The target is a periplasmic heavy metal sensor from Flavobacterium. Its site is a mostly helical surface where methionines, leucines and isoleucines lie among charged side chains.

Target sequence: MLAFTINANAQENKSNAQENAKKESLELAQVVGISGTQVADFERLFEMKNQTLEIQDLSVERRTEMTRIVDLKIRASLTAEQMAKLEANTALYNKLVGKQPEKK

Starting binder, a 115-residue nanobody: QVQLQESGGGLVQAGGSLRLSCAASGSLSEFDFITWYRQAPGKQREWVATMSIDFPAFYASSVEGRFTLSRDNAKNTVYLQMNSLKPEDTAVYYCNLGPSEYAYWGQGTQVTVSS

Here is the predicted structure of the unmutated complex.
């Protein structure tokens, strides 16, 4: 049976914004060490970022502001030591704030 | 350009509360992000809180648990409820609507928290 003919298109990849946000928050926790309540808070933040990136015709201005707000919140939530660990992991940091040119 | 009118500041004793308002020209639904900043004398502007049109608010850790963003779409107004105020909250508070960063800042509203 060719599943791709029937259900793959209909699923549209089930808006993975929330699932990816859960993964991203746990990745942050592994790299910098955050509490369980922080994990939930960052999950909400990354969900907003991921849903914004899914917007059709997302403007450069909206994406830039989204990235800046996510970065501001991360920096306002982490200690200097935690932030240094995140900054050293450039690939993760860029993914969490939604910086281009990478894809998701 | 975006026109913003902040109000609701004043003098309050430590531990007290104030509610700031930010009235926007045009509908709030035309803006993706609503942000409060503050600037204390001699200091750089500090981010306080942001809400987006579709998501709950996010706060700087220094104010989380004490400050609450809300909005009234019928009045095109955003509110910043500030509870348990401390002297270090003393600043001029500015509101911003995006998606873009506007270099324009209104007059702001002064909040002064005395001990």
């Amino acid at each position: 049976m060719l599943a791709f003919t029937i259900n793959a298109n209909a699923q549209e990849n089930k808006s993975n914004a929330q699932e990816n946000a859960k993964k991203e928050s746990l990745e942050l926790a592994q790299v910098v060490g955050i509490s369980g309540t922080q994990v939930a808070d960052f999950e909400r933040l990354f969900e907003m970022k991921n849903q914004t990136l899914e917007i059709q015709d997302l403007s450069v201005e909206r994406r830039t502001e989204m990235t800046r707000i996510v970065d501001l919140k991360i920096r306002a939530s982490l200690t200097a030591e935690q932030m240094a660990k995140l900054e050293a992991n450039t690939a993760l940091y860029n993914k969490l704030v939604g910086k281009q040119p990478e894809k998701k | 350009q975006v026109q913003l009118q902040e109000s609701g500041g004043g003098l309050v004793q430590a531990g007290g509360s104030l509610r700031l308002s930010c009235a926007a020209s045009g509908s709030l639904s035309e803006f993706d992000f609503i942000t409060w900043y503050r600037q204390a004398p001699g200091k750089q502007r500090e981010w306080v809180a942001t809400m987006s049109i579709d998501f709950p608010a996010f706060y700087a850790s220094s104010v989380e648990g004490r400050f609450t963003l809300s909005r009234d779409n019928a009045k095109n107004t955003v509110y910043l409820q500030m509870n348990s105020l401390k002297p270090e909250d003393t600043a001029v508070y500015y509101c911003n609507l995006g998606p873009s960063e506007y270099a324009y800042w209104g007059q702001g509203t002064q909040v002064t928290v005395s001990s």

Numbering runs sequentially along each chain, without an antibody scheme. All structures and binding effects here are computed predictions, not laboratory measurements.

At the start, binder Phe33, Trp47 and Phe58 cover the target's helices, while binder Asp32, Glu64 and Glu101 pair with target Arg62, Lys73 and Arg68, respectively.

## Variant 1: F58Y

The predicted binding outcome for F58Y, against the starting design, is a large loss. In CDR2, Phe58 rests on target Arg44, Leu45 and Met48; with tyrosine, no reliable pose emerges. The added hydroxyl may suit this largely nonpolar patch poorly.

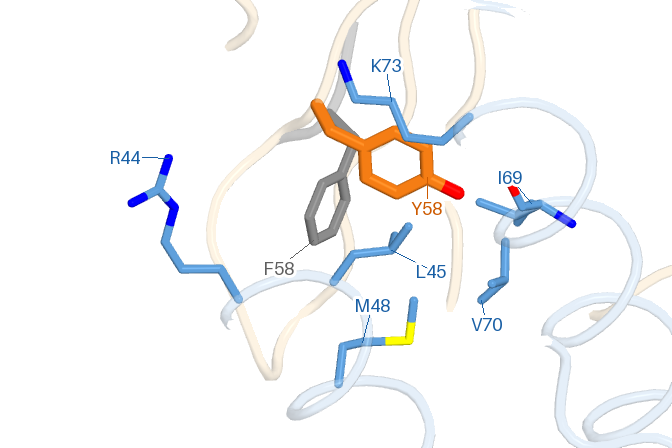
F58Y overlaid on the earlier pose, with the old side chain gray, the new one orange and target residues, including Arg44, Leu45 and Met48, blue. In every panel, a dashed line is a polar contact in that particular model; a bond that most other predictions lack is treated as absent in the text.

## Variant 2: S52L+S100G

S52L+S100G has a strongly negative computed effect on complex formation. Binder Ser52 has no steady contact and Ser100 only grazes target Glu65, yet the variant cannot be placed confidently. These contacts do not explain the loss.

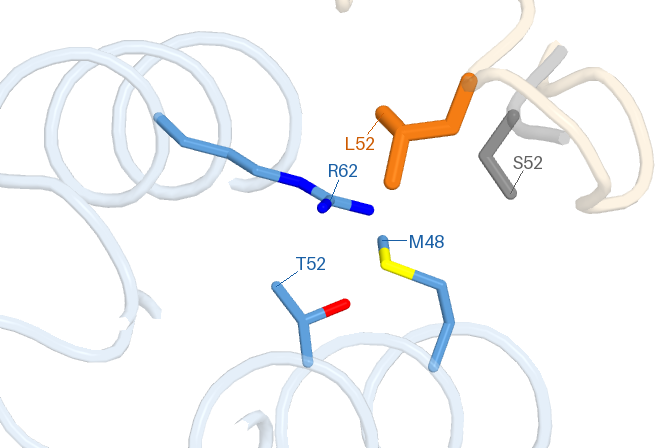
S52L with target Met48, Thr52 and Arg62.

## Variant 3: P56M

After P56M, the binder is predicted to bind tighter. Pro56 in CDR2 makes no lasting contact, whereas methionine lies against target Met48, which binder Phe55 releases as the pose shifts. A flexible nonpolar chain plausibly fits this surface better. This becomes the running best.

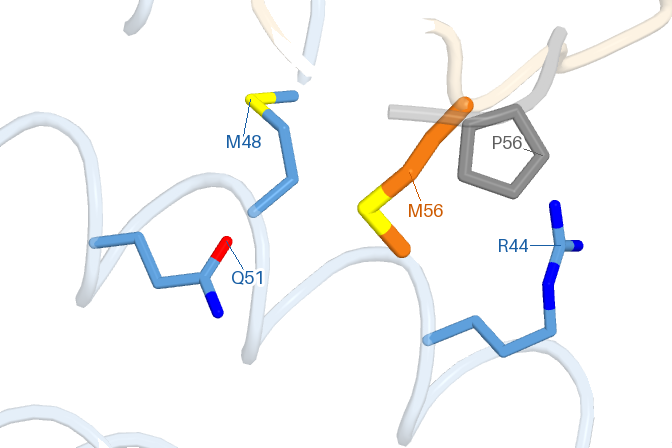
P56M with target Arg44, Met48 and Gln51.

## Variant 4: D32E

The computed binding verdict on D32E: much worsened. Asp32 in CDR1 sits against target Arg62 in a salt bridge; glutamate leaves the pose uncertain. Since the charge is unchanged, length probably matters.

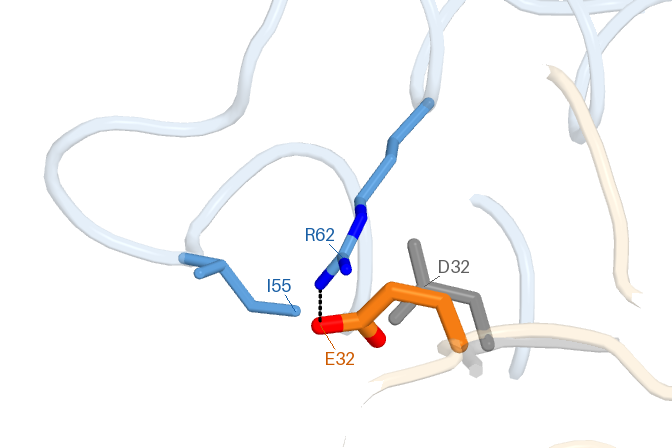
D32E with target Ile55 and Arg62.

## Variant 5: L97I

Computed against the running best, L97I is strongly negative for binding. Leu97 in CDR3 has no steady target partner, and isoleucine yields no dependable pose. The contacts offer no explanation.

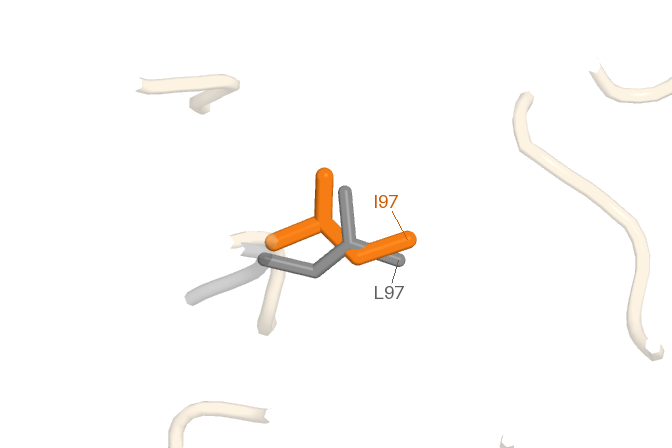
L97I overlaid on the earlier pose, with no target residue close enough to draw.

## Variant 6: Y59W

Carrying Y59W, the binder forms a far weaker predicted interaction than the running best. Tyr59 in CDR2 makes a backbone hydrogen bond to target Lys73; with tryptophan, the docking is unresolved. The larger ring may disturb how this segment sits.

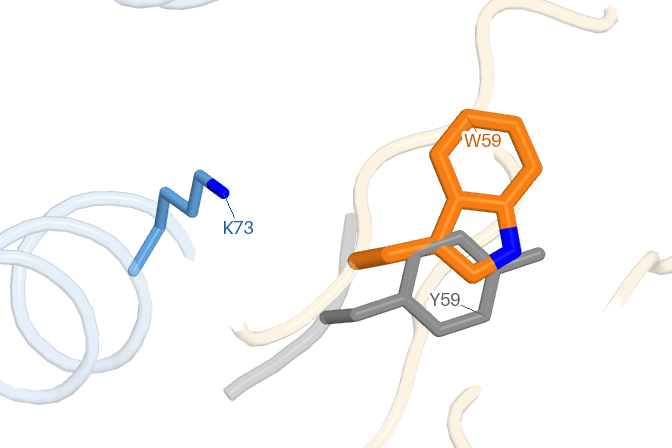
Y59W with target Lys73.

## Variant 7: E101R

The modelled outcome for E101R, relative to the running best, is a large loss. Glu101 in CDR3 no longer holds a steady target contact in this background, and arginine gives no trustworthy pose, so the cause is unclear.

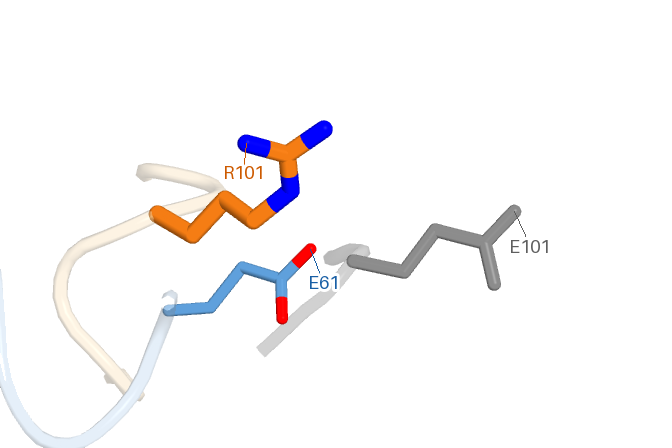
E101R overlaid on the earlier pose, near target Glu61.

## Variant 8: Y59F

For Y59F, the predicted consequence for complex formation is a large loss. The backbone hydrogen bond to target Lys73 survives, but the pose shifts. Tyrosine's hydroxyl seems to matter in a way the target contacts do not reveal.

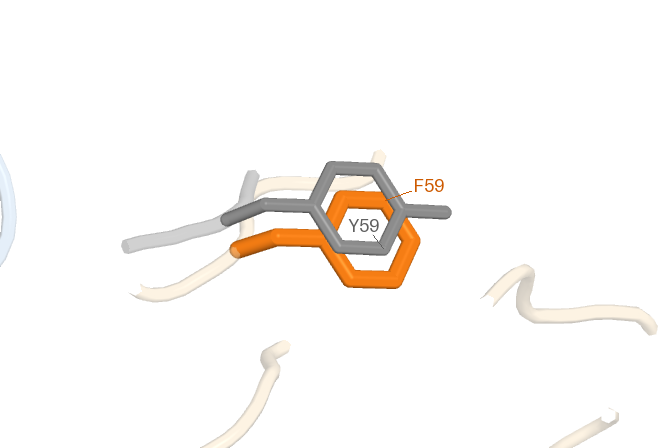
Y59F, with no target residue close enough to draw.

## Variant 9: Y59E

After Y59E, the binder is expected to bind far more loosely. The pose, with its backbone bond to target Lys73, becomes uncertain. With tryptophan, phenylalanine and glutamate all disfavored, this position appears to need both tyrosine's ring and its hydroxyl.

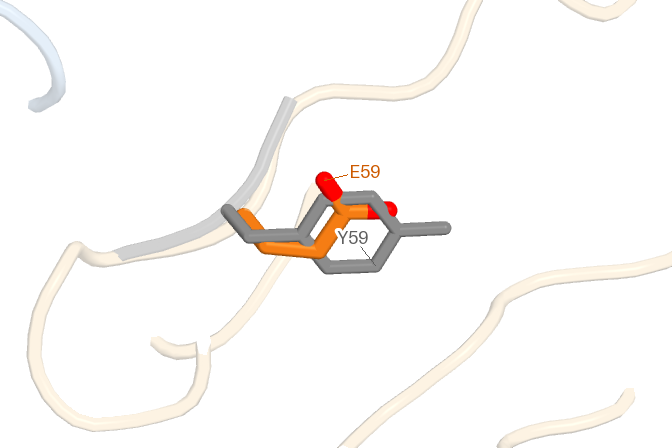
Y59E overlaid on the earlier pose, with no target residue in drawing range.

## Variant 10: F58K

The predicted binding verdict on F58K: worsened. The ring's packing against target Arg44, Leu45 and Met48 gives way to a lysine salt bridge with target Glu47, in a different pose. The charge pair apparently cannot repay the lost packing.

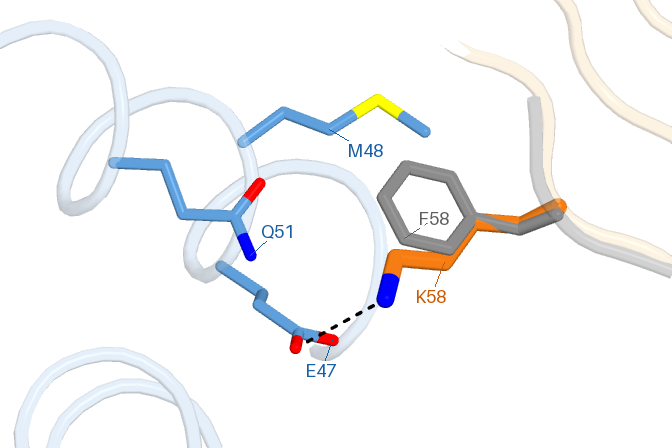
F58K with target Glu47, Met48 and Gln51, the old binder overlaid on the new pose.

## Variant 11: M56Y+L97I+P99A

Computed against the running best, M56Y+L97I+P99A is strongly positive for binding. The binder docks differently, with Tyr56 leaning on target Arg44 where methionine met Met48, perhaps because a flat ring suits arginine. In CDR3, Ile97 now brushes target Arg62, and Ala99 drops proline's faint contacts with target Glu61 and Glu65.

No single mutation can be credited, although L97I's earlier loss suggests that its effect depends on context. All three carry forward.

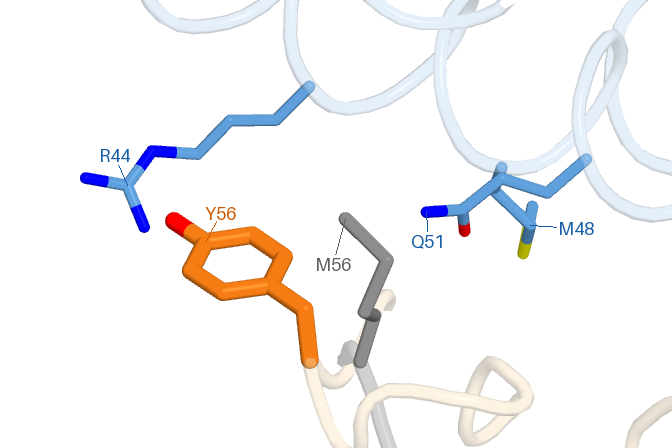
M56Y with target Arg44, Met48 and Gln51.

## Variant 12: Y56R+E101R

Carrying Y56R+E101R, the binder forms a stronger modelled interaction than the running best. Binder Arg56 keeps the packing against target Arg44 and adds a salt bridge to Glu47, which may offset having two arginines close together. Binder Arg101, like the glutamate before it, only skims target Asp57 and Ser59.

As the pose shifts, binder Ile53 reaches target Ile55 and binder Ala103 leaves target Glu61. The mutations' separate shares are unknown, and both join the running best.

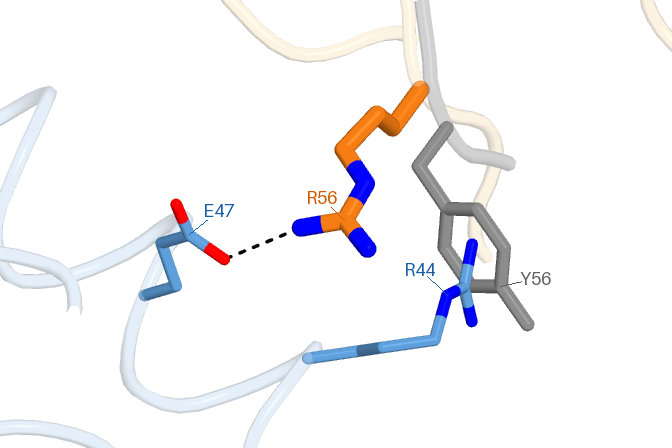
Y56R with target Arg44 and Glu47.

## Variant 13: D32Y+N96E

The predicted outcome for D32Y+N96E, compared with the running best, is a large loss. Binder Tyr32 lies against target Arg62 without aspartate's salt bridge, and position 96 in CDR3 trades a hydrogen bond to Arg62 for a salt bridge with target Arg68. The shifted pose also breaks hydrogen bonds from binder Phe33's backbone to Arg62 and from binder Asp54 to target Gln51. Stripping Arg62 of polar partners is a likely cause.

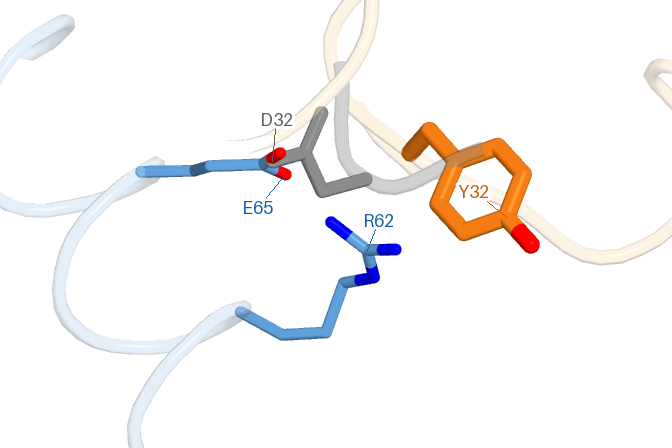
D32Y with target Arg62 and Glu65, the old binder overlaid on the new pose.

## Variant 14: D32E+S100E

D32E+S100E sharply sets back predicted complex formation. Binder Glu32 retains the salt bridge to target Arg62 and touches target Ile55, which binder Ile53 loses. Binder Glu100 extends serine's glancing contact with target Asp57 to Leu58 and Ser59. Either mutation could be responsible, though D32E alone also loses in an earlier background.

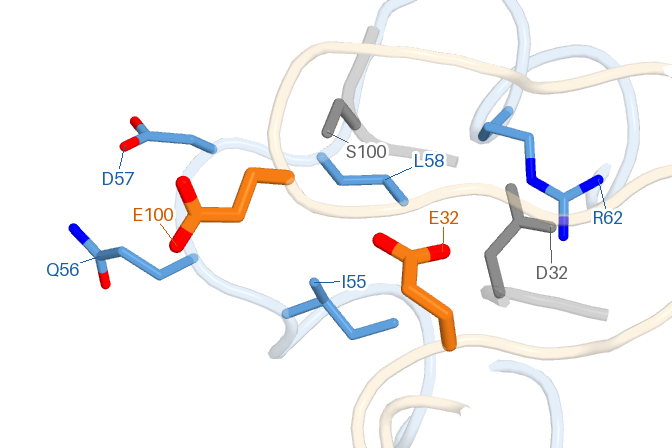
D32E+S100E with target Ile55, Asp57, Leu58 and Arg62.

## Variant 15: T35H+Y59D

After T35H+Y59D, the binder is predicted to hold far more loosely. Beforehand, Thr35 in CDR1 lightly touches target Ile69 and binder Tyr59 bonds through its backbone to target Lys73; afterward, no pose is convincing. Losing tyrosine could suffice, so histidine's effect stays unknown.

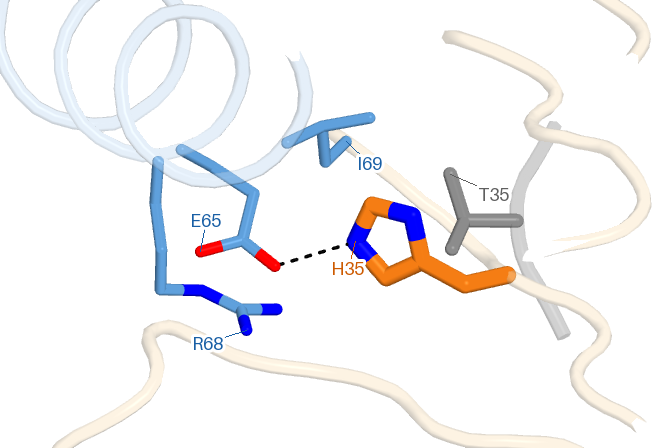
T35H with target Glu65, Arg68 and Ile69.

## Variant 16: I53W+N96R

The modelled binding verdict on I53W+N96R: much worsened. In a different pose, binder position 53 moves from target Gln51 and Ile55 to Thr64 and Lys99. Binder position 96 leaves target Arg62 for a salt bridge with Glu87 and a hydrogen bond to Ala84's backbone. Added bulk, or positive charge facing Arg62, may displace the binder.

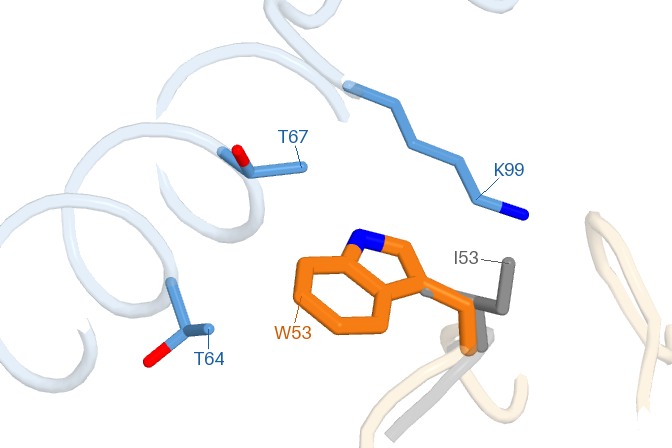
I53W with target Thr64, Thr67 and Lys99, the old binder overlaid on the new pose.

## Variant 17: D54F+F58M+Y59K

Computed against the running best, D54F+F58M+Y59K is strongly negative for binding. It alters CDR2 where Asp54 hydrogen-bonds to target Gln51, Phe58 covers the target's Leu45 patch and Tyr59 meets target Lys73. No credible pose remains. Any relief of repulsion between Asp54 and target Glu47 seems outweighed.

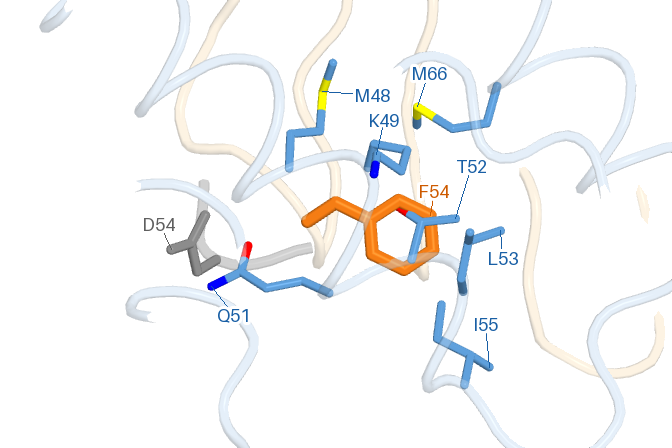
D54F overlaid on the earlier pose, near target Met48, Gln51, Thr52 and Ile55.

## Variant 18: S52R+F58Y+I97V

Carrying S52R+F58Y+I97V, the binder has a far weaker predicted interaction than the running best. Binder Ser52 and Phe58 both rest on target Met48, and Ile97 grazes target Arg62; the variant has no reliable placement. Arginine may crowd Met48, but F58Y, unfavorable alone earlier, could also account for the result.

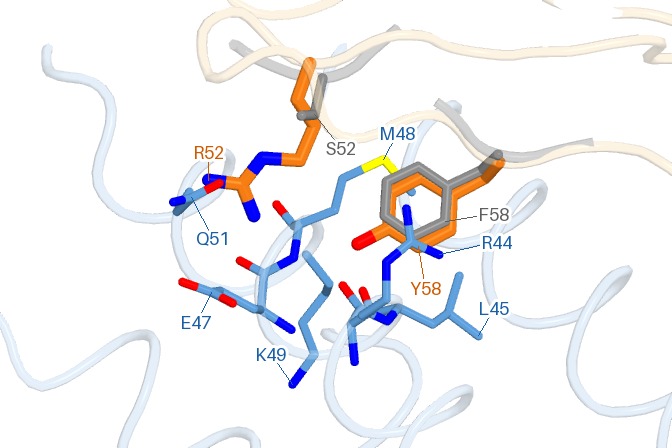
F58Y+S52R overlaid on the earlier pose, near target Arg44, Leu45, Met48 and Gln51.

## The best design

Variant 12 is the best overall. It carries P56R+L97I+P99A+E101R relative to the start and is predicted to bind far better, with a confidently modelled interface.

Final sequence: QVQLQESGGGLVQAGGSLRLSCAASGSLSEFDFITWYRQAPGKQREWVATMSIDFRAFYASSVEGRFTLSRDNAKNTVYLQMNSLKPEDTAVYYCNIGASRYAYWGQGTQVTVSS

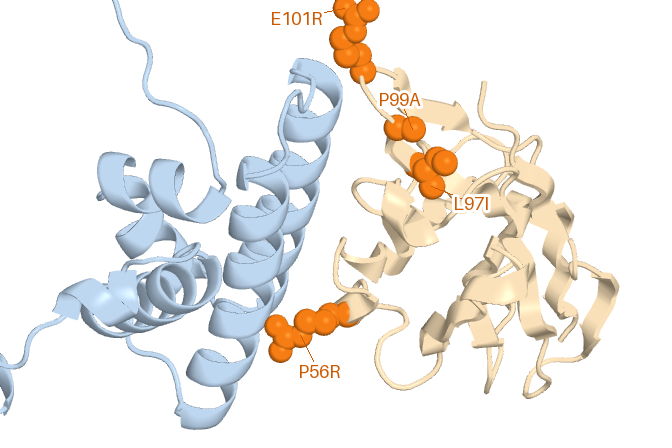
The final complex, with the target pale blue, the binder pale orange and the side chains of P56R+L97I+P99A+E101R as orange spheres.

## What this target wants

The predictions favor aromatic cover for the helices: binder Phe58 on target Arg44, Leu45 and Met48, alongside the unvaried Phe33 around target Met66 and Trp47 on target Ile69, Leu72 and Lys73. They favor short polar partners for target Arg62, supplied by binder Asp32 and Asn96. Target Lys73 takes a salt bridge from binder Glu64 and a backbone hydrogen bond from position 59, where tyrosine beats every replacement tried.

Binder position 56 changes in every predicted gain, ending as an arginine that spans target Arg44 and Glu47. Ile97 and Arg101 are accepted in combinations despite losing alone, so they may not transfer to other backgrounds.

The predictions argue against lengthening Asp32, adding a hydroxyl or positive charge at binder position 58, or replacing Tyr59. Bulky residues at binder positions 52 to 54 and charged ones at 96 also look unfavorable, though that evidence comes only from combined mutations.